# Mutating a nanobody against a cyanobacterial DUF1330 protein

The target is a DUF1330 domain-containing protein from Cyanobacteriota, and the sequence here may be just one domain of it. The site spans a helical surface and the neighboring strands and loop. The binder is a 118-residue nanobody, and each chain is numbered sequentially, without an antibody numbering scheme.

Target: MTQPAFLFVRARVLDPKQFALYVRGVGPLTAKYGGHYRVLGGTQTVLEGDWTEDWRIVISEWPSREAALTFWNSSEYVELKKLREGAAEATVLLLDGQASIELDRA

Starting nanobody: QVQLVESGGGLVQAGGSLRLSCVVSGSNYYILNGGWYRQAPGKQRELVAAITSEGRTNYVDSVKGRFTISKDNAKKTVYLQMNSLKPEDTADYFCNLELLNFSLLDVWGQGTQVTVSS

Structure prediction before any mutation:
Amino acid sequence: MTQPAFLFVRARVLDPKQFALYVRGVGPLTAKYGGHYRVLGGTQTVLEGDWTEDWRIVISEWPSREAALTFWNSSEYVELKKLREGAAEATVLLLDGQASIELDRA
Amino acid sequence: QVQLVESGGGLVQAGGSLRLSCVVSGSNYYILNGGWYRQAPGKQRELVAAITSEGRTNYVDSVKGRFTISKDNAKKTVYLQMNSLKPEDTADYFCNLELLNFSLLDVWGQGTQVTVSS
């Protein structure tokens, strides 16, 4: 039984004109490989802790871990990723998801 | 939510000047392309001036030499300097911007009225 997975991105833009070249391609490519954006650099409210306004969060949902990795390792994405080199700082995590989580008492 | 707020319109006598501003509300948006359009009563909306991400400008013939479009990403603003205004410039003026964050957005303002009296 496959569980959904997520690509979690923390990023900030250094060169907007160059980054736009990446952005024009990454949306359609994400959709082609079955990804769906859930958070796309939108409004952030800090409820606790330190967080600078320069950083933005992008989260995409994928039908499986394998689907996300197929996208990530595709020749199409590898080429597209070059367009954001030097244009943005990014940390990307692949996270496993579940339909529900029930926490046991310790 | 991103919004565009136009200002600087109003009533002016022929030969006068106005400066329209279009300000992006919302953090982290970079202005790539911008344009000003106008619509007079009973007429279709027409492009007046455009500016690209590289700063190249284009104007409709009727305003060339009189109007100047510019942008300032630090202030999140696109401007239209309107000089030597004529009664035929009377219209609602709308800005349209292509904005970048982690997606591309095409957004319209609500409009600002310019009335040029004889």

On the target, Pro16, Lys17, Phe19, Ala20, Val23 and Arg24 form the helical part of the site. Ala11, Val13, Leu40, Arg56 and Val58 lie in strands, and Gly41 and Thr43 in a loop.

The nanobody starts with CDR1 residues Asn28, Tyr30 and Leu32 against target Arg56, Pro16 and Ala20, respectively. In CDR3, Glu98 forms a salt bridge with target Arg24, Leu100 and Leu104 lie on the helical surface, Phe102 reaches the strands, and Ser103 meets target Leu40.

Every structure and binding outcome here is computed, and nothing has been measured. Each variant is built on the running best and compared with it.

## L100F

Leu100 in CDR3 rests on target Pro16, Phe19, Ala20 and Val23. With phenylalanine there, the variant is expected to be a weaker binder. The ring touches the same residues, so its extra bulk probably fits less comfortably without reaching anything new.

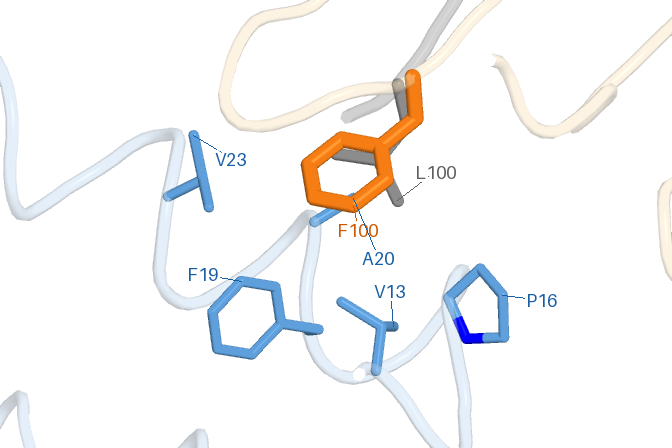
L100F near target Pro16, Phe19, Ala20 and Val23, with the old side chain gray, the new one orange and target residues blue. Only one of the repeated predictions is pictured each time, with dashes for its possible hydrogen bonds; the text follows the consensus of the predictions, so the two can differ.

## S53D

Ser53 in CDR2 only grazes target Lys17. Aspartate ranks about the same and is not kept. It sits more closely against the lysine, but no salt bridge appears despite the opposite charges.

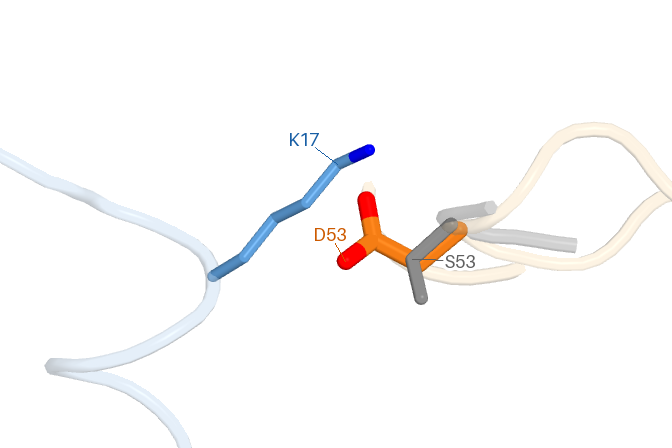
S53D beside target Lys17.

## L32P/L104P

Leu32 in CDR1 contacts target Ala20, while Leu104 in CDR3 covers target Val23 and Arg24. The double proline variant ranks far lower, and no reliable binding pose emerges. Proline restricts the backbone and removes its amide hydrogen, so either loop could be distorted.

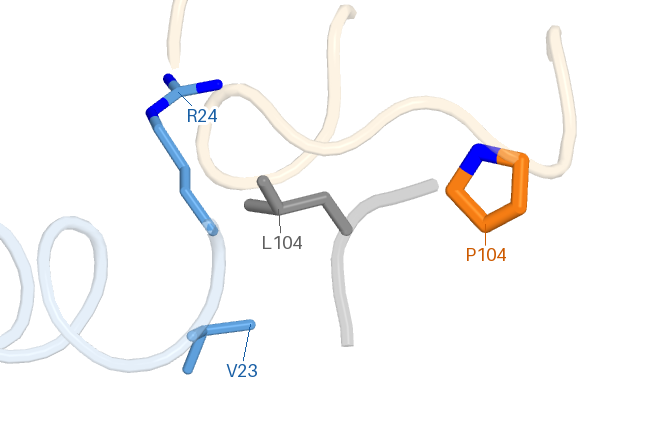
L104P near target Val23 and Arg24, with the variant laid onto the earlier design's pose.

## Y30S/L100Y

Tyr30 in CDR1 leans on target Pro16, which Leu100 also touches. This pair is predicted to bind far more weakly, and the nanobody cannot be placed with confidence. Losing a ring at 30 and adding one at 100 could each disturb the fit around Pro16.

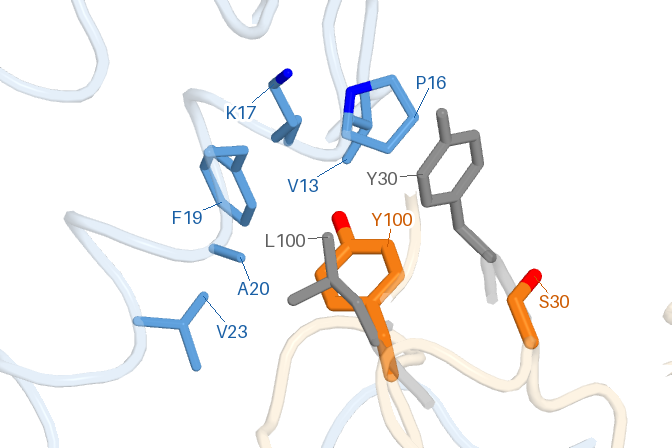
Y30S/L100Y around target Pro16, Lys17, Phe19, Ala20 and Val23.

## L104I

Leu104 lies across target Val23 and Arg24. Isoleucine is predicted to bind more tightly, and L104I becomes the running best. It keeps those contacts and, in this model, also reaches target Ala20. The two side chains are isomers, so the gain likely comes from shape, with branching nearer the backbone suiting the helix surface.

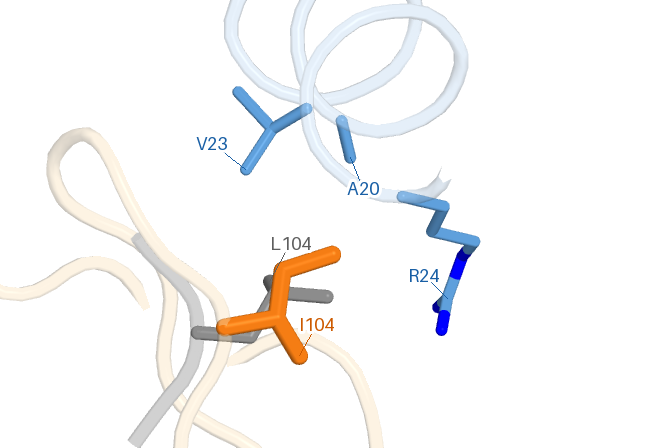
L104I against target Ala20, Val23 and Arg24.

## L100Y

Leu100 now contacts target Pro16, Ala20 and Val23. Tyrosine alone ranks far lower and leaves the pose uncertain. As with phenylalanine, the ring may be too large, and its hydroxyl adds a polar group to a mostly nonpolar patch.

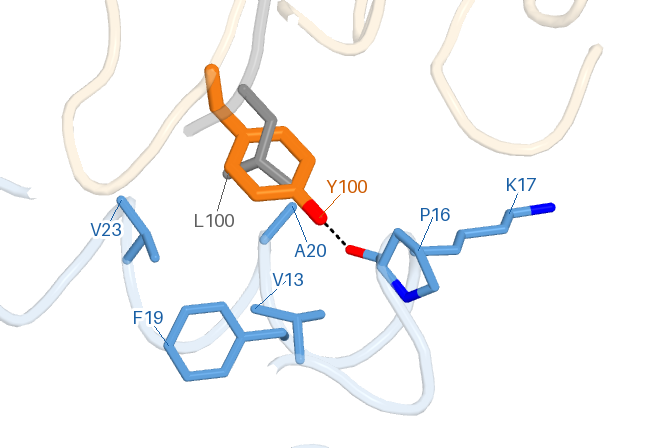
L100Y near target Pro16, Phe19, Ala20 and Val23.

## N101D

Asn101 in CDR3 brushes target Phe19, Val23 and Leu40. The aspartate variant is expected to be a weaker binder. Its contacts stay light, shifting from Leu40 toward target Gly41 and Gly42. A charge with no positive partner may be costly here.

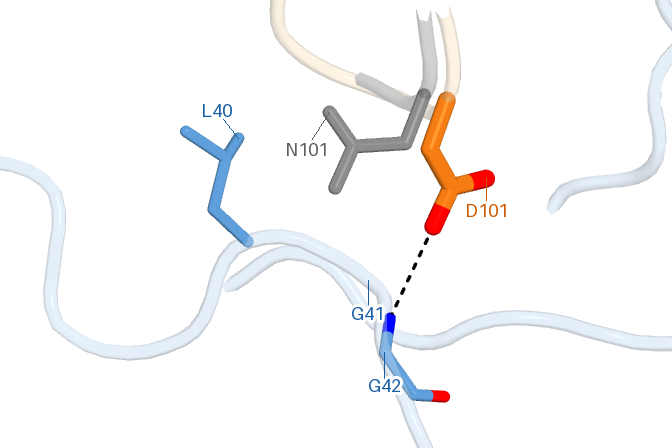
N101D beside target Leu40, Gly41 and Gly42.

## Y30M

Methionine replaces the Tyr30 ring that sits on target Pro16. Predicted binding is much weaker. Met30 still touches Pro16, which suggests that contact alone is not enough. Aromatic rings stack well on proline, and a flexible chain may be a poor substitute.

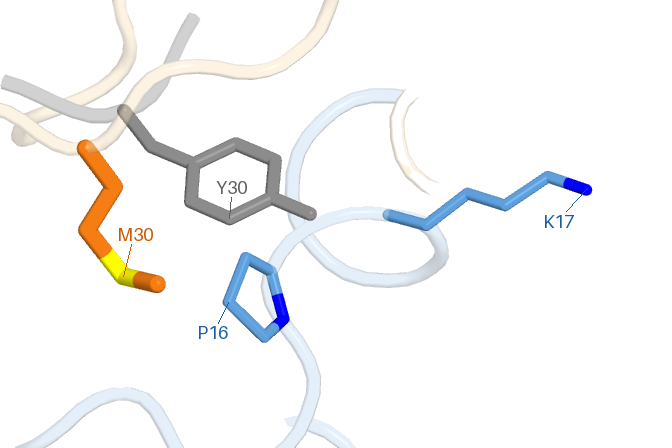
Y30M beside target Pro16 and Lys17.

## Y30N/L100P

Tyr30 and Leu100 share target Pro16, with Leu100 also covering Ala20 and Val23. The variant ranks far lower and yields no trustworthy complex. The missing ring, a proline constraining CDR3, or both could be responsible.

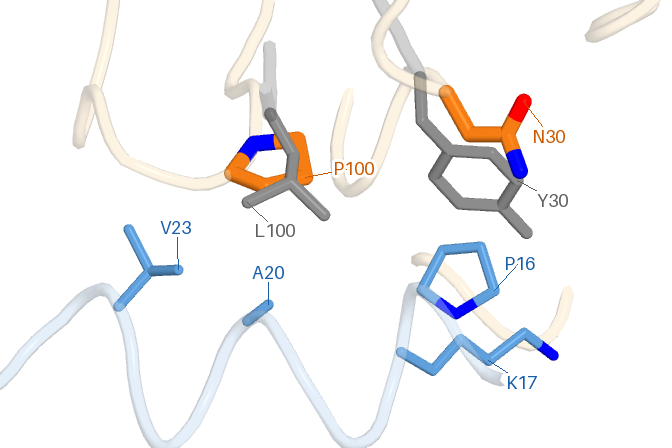
Y30N/L100P near target Pro16, Lys17, Ala20 and Val23, with the variant laid onto the earlier design's pose.

## L32A

Leu32 sits against target Ala20. Trimmed to alanine, it gives a design expected to be a much weaker binder. Ala32 merely skims target Arg24, and binder Leu100 loses target Pro16 and Val23, although Tyr30 picks up Lys17. Leu32 therefore seems to help seat CDR3 as well as making its own contact.

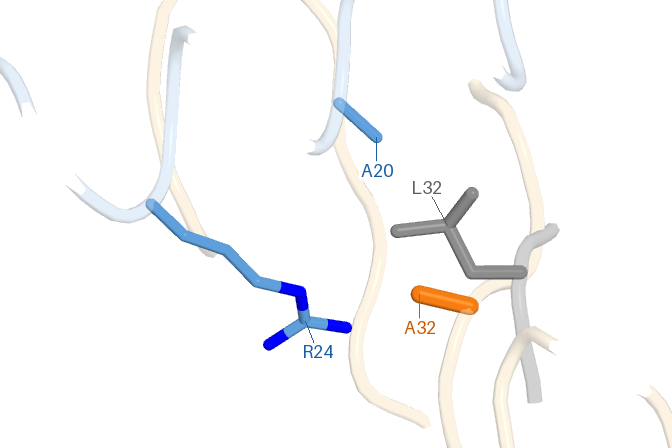
L32A near target Ala20 and Arg24.

## N28D/G55D

In the running best, Asn28 in CDR1 is only loosely in touch with target Arg56, and Gly55 in CDR2 has no lasting target contact. The variant ranks higher, so both mutations are carried forward. Asp28 forms a salt bridge with Arg56 and binder Tyr30 gains target Lys17, while Asp55 still has no steady partner. The charge pair is the likeliest explanation, though neither mutation is tested alone.

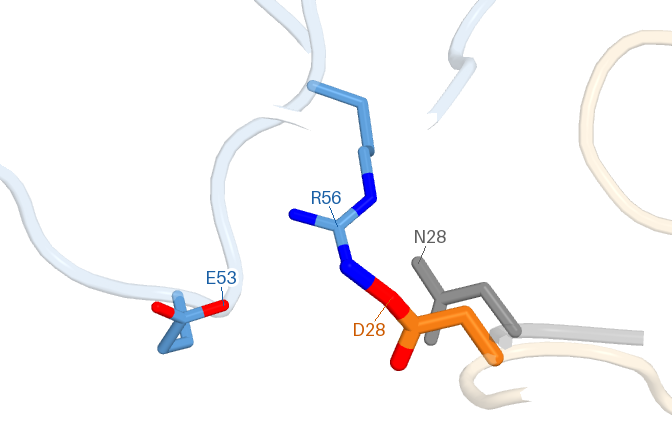
N28D near target Glu53 and Arg56.

## N101I

Asn101 lightly touches target Phe19, Val23, Leu40 and Gly41. With isoleucine, the nanobody is predicted to bind far more weakly. Ile101 makes only glancing contacts and loses Leu40, while binder Tyr30 loses target Lys17. Since aspartate also ranks lower, asparagine may support the loop's shape, but the contacts do not settle this.

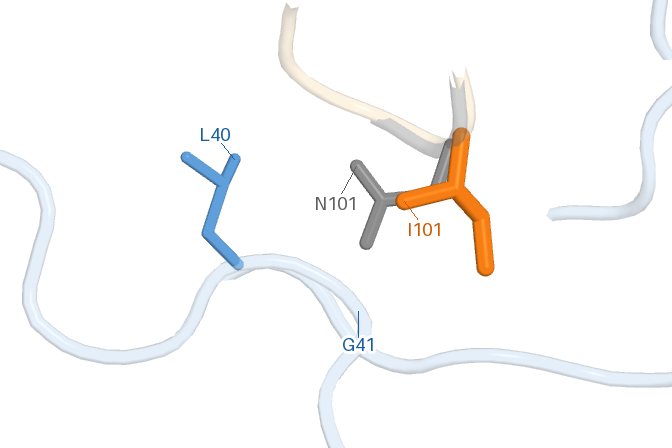
N101I beside target Leu40 and Gly41.

## S27G/L100Y

Ser27 in CDR1 has no consistent target contact, and Leu100 lies on target Pro16, Ala20 and Val23. Together these mutations rank far lower. Gly27 makes no steady contact either, while Tyr100 touches Pro16, Phe19 and Val23 but loses Ala20. The earlier L100Y result makes tyrosine the main suspect.

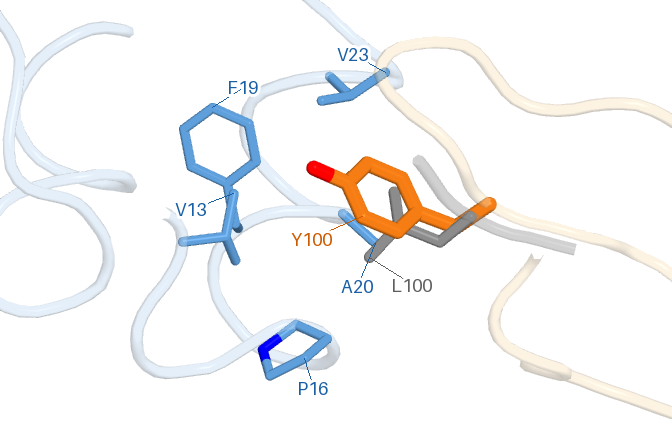
L100Y against target Pro16, Phe19, Ala20 and Val23.

## D28G/Y30L

Asp28 pairs with target Arg56, and Tyr30 covers target Pro16 and Lys17. A much weaker binder is expected from this combination. Gly28 cannot form the salt bridge, and Leu30 retains only Pro16. Both losses plausibly contribute.

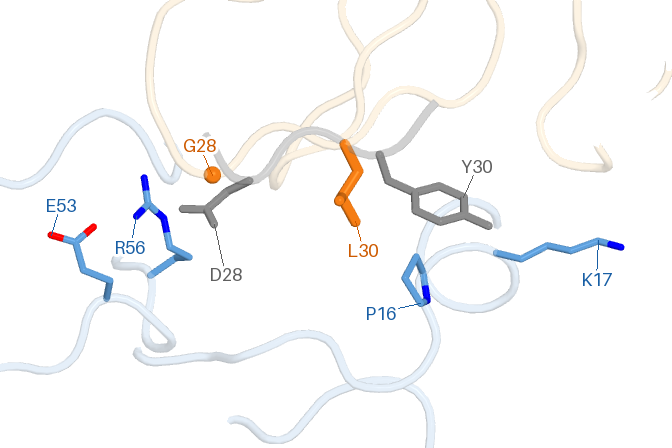
D28G/Y30L near target Pro16, Lys17, Glu53 and Arg56.

## D28Y/F102I

Asp28 holds the salt bridge to target Arg56, while Phe102 in CDR3 nestles among target Ala11, Val13, Phe19, Leu40, Gly41, Arg56 and Val58. The variant ranks far lower. Tyr28 scarcely meets Arg56, and Ile102 no longer reaches Ala11, Val13 or Gly41. Isoleucine probably underfills this pocket, though its effect cannot be separated from the lost salt bridge.

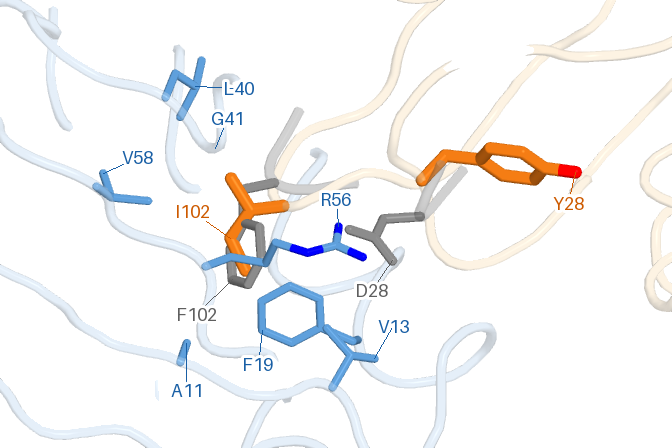
D28Y/F102I among target Ala11, Val13, Phe19, Leu40, Gly41, Arg56 and Val58.

## S53D/I104L

Ser53 now rests against target Lys17, and Ile104 against target Val23 and Arg24. This variant is predicted to bind more weakly. Asp53 adds a backbone hydrogen bond to Lys17, but Leu104 loses Val23. Given the earlier single mutations at both positions, the return to leucine is the likelier cause.

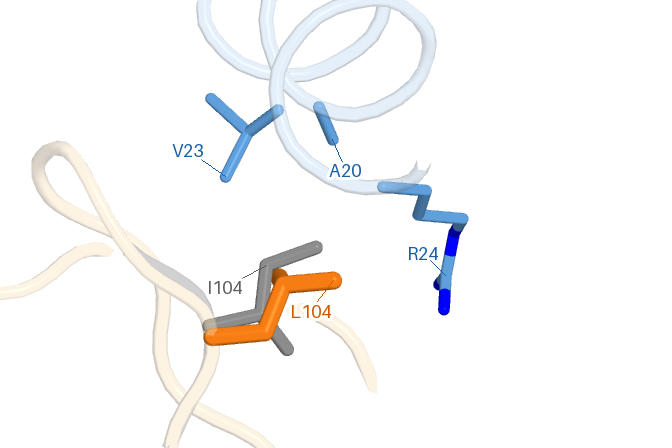
I104L near target Ala20, Val23 and Arg24.

## S27W/I104V

Ser27 has no stable hold on the target, whereas Ile104 contacts target Val23 and Arg24. The pair ranks far lower. Trp27 reaches target Arg56 and Val104 keeps isoleucine's partners, so the contacts offer no clear explanation. Tryptophan might crowd the nearby salt bridge, or valine might pack less snugly.

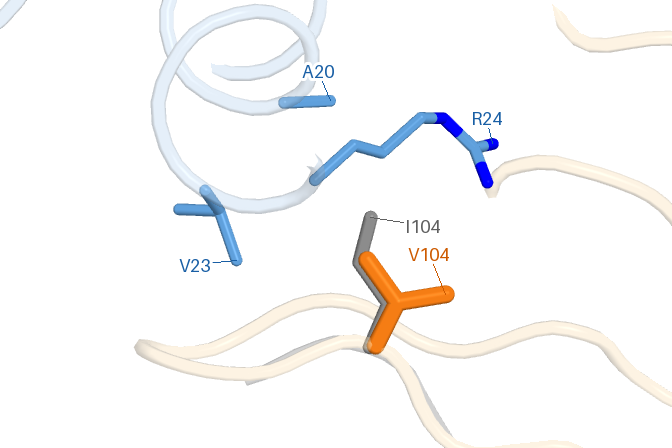
I104V near target Ala20, Val23 and Arg24.

## Y30Q

Tyr30 spans target Pro16 and Lys17. Glutamine is expected to make a much weaker binder. Gln30 keeps Pro16 but loses Lys17, and binder Ile104 gaining target Ala20 does not compensate. With both polar and nonpolar chains faring poorly here, the flat ring seems to be what matters.

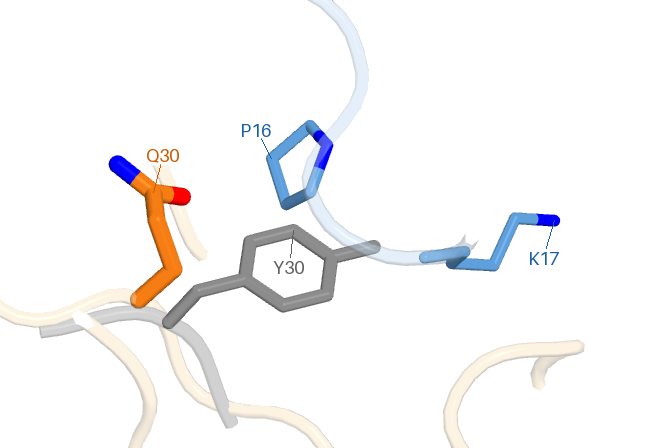
Y30Q beside target Pro16 and Lys17.

## L100V

Leu100 contacts target Pro16, Ala20 and Val23. The valine variant is predicted to bind more tightly and becomes the running best. Val100 keeps Ala20 and Val23 but gives up Pro16, so added contact does not explain the gain. A compact side chain may let the surrounding loops settle better, consistent with the poor showing of aromatic rings here.

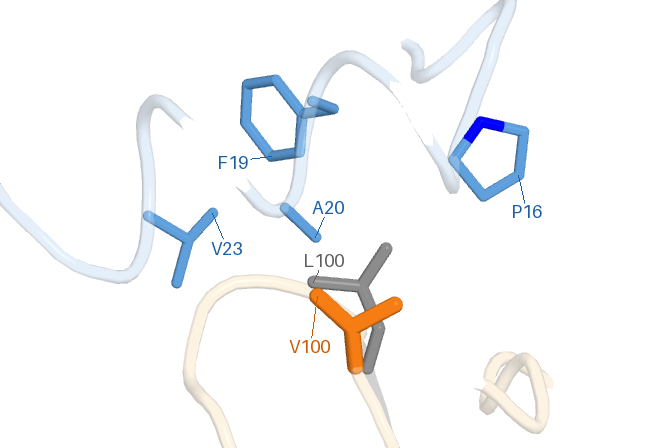
L100V near target Pro16, Phe19, Ala20 and Val23.

## The resulting design

The best design overall carries N28D/G55D/L100V/L104I. It ranks far higher than the starting nanobody, and its interface is predicted with confidence.

Final nanobody: QVQLVESGGGLVQAGGSLRLSCVVSGSDYYILNGGWYRQAPGKQRELVAAITSEDRTNYVDSVKGRFTISKDNAKKTVYLQMNSLKPEDTADYFCNLELVNFSILDVWGQGTQVTVSS

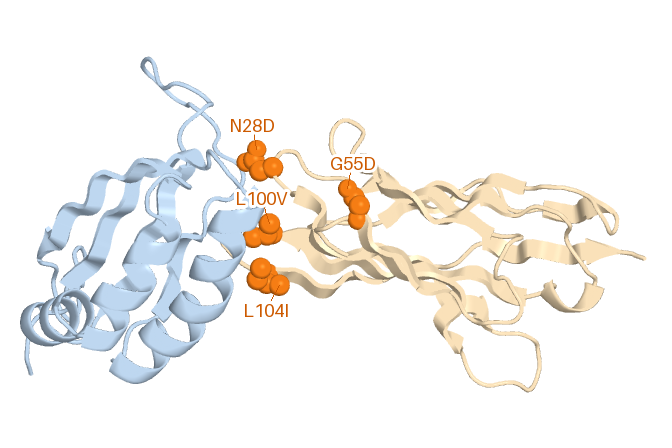
The final complex, with the target pale blue, the nanobody pale orange and side chains that differ from the start as orange spheres.

## What this target wants from a binder

The predictions favor a hydrophobic center with closely matched side-chain shapes. Binder Phe102 fills the pocket between target Phe19 and the strands, although it is never changed alone. On the helical surface, the preferred binder residues are compact Val100 over target Ala20 and Val23, Ile104 over Val23 and Arg24, and Leu32 on Ala20. Binder Tyr30, against target Pro16 and Lys17, outranks every replacement tried, all of them nonaromatic.

Around that center, acidic binder residues meet the target's arginines: Asp28 pairs with Arg56, and the unmutated Glu98 with Arg24. Negative charge is not favored everywhere, since aspartate makes little difference at binder position 53 and ranks lower at 101.

The predictions argue against aromatic bulk at binder position 100, removing the ring at 30, shrinking Leu32 to alanine, and swapping Asn101 for aspartate or isoleucine. Prolines in the contacting loops also fare badly, though they appear only in double mutants.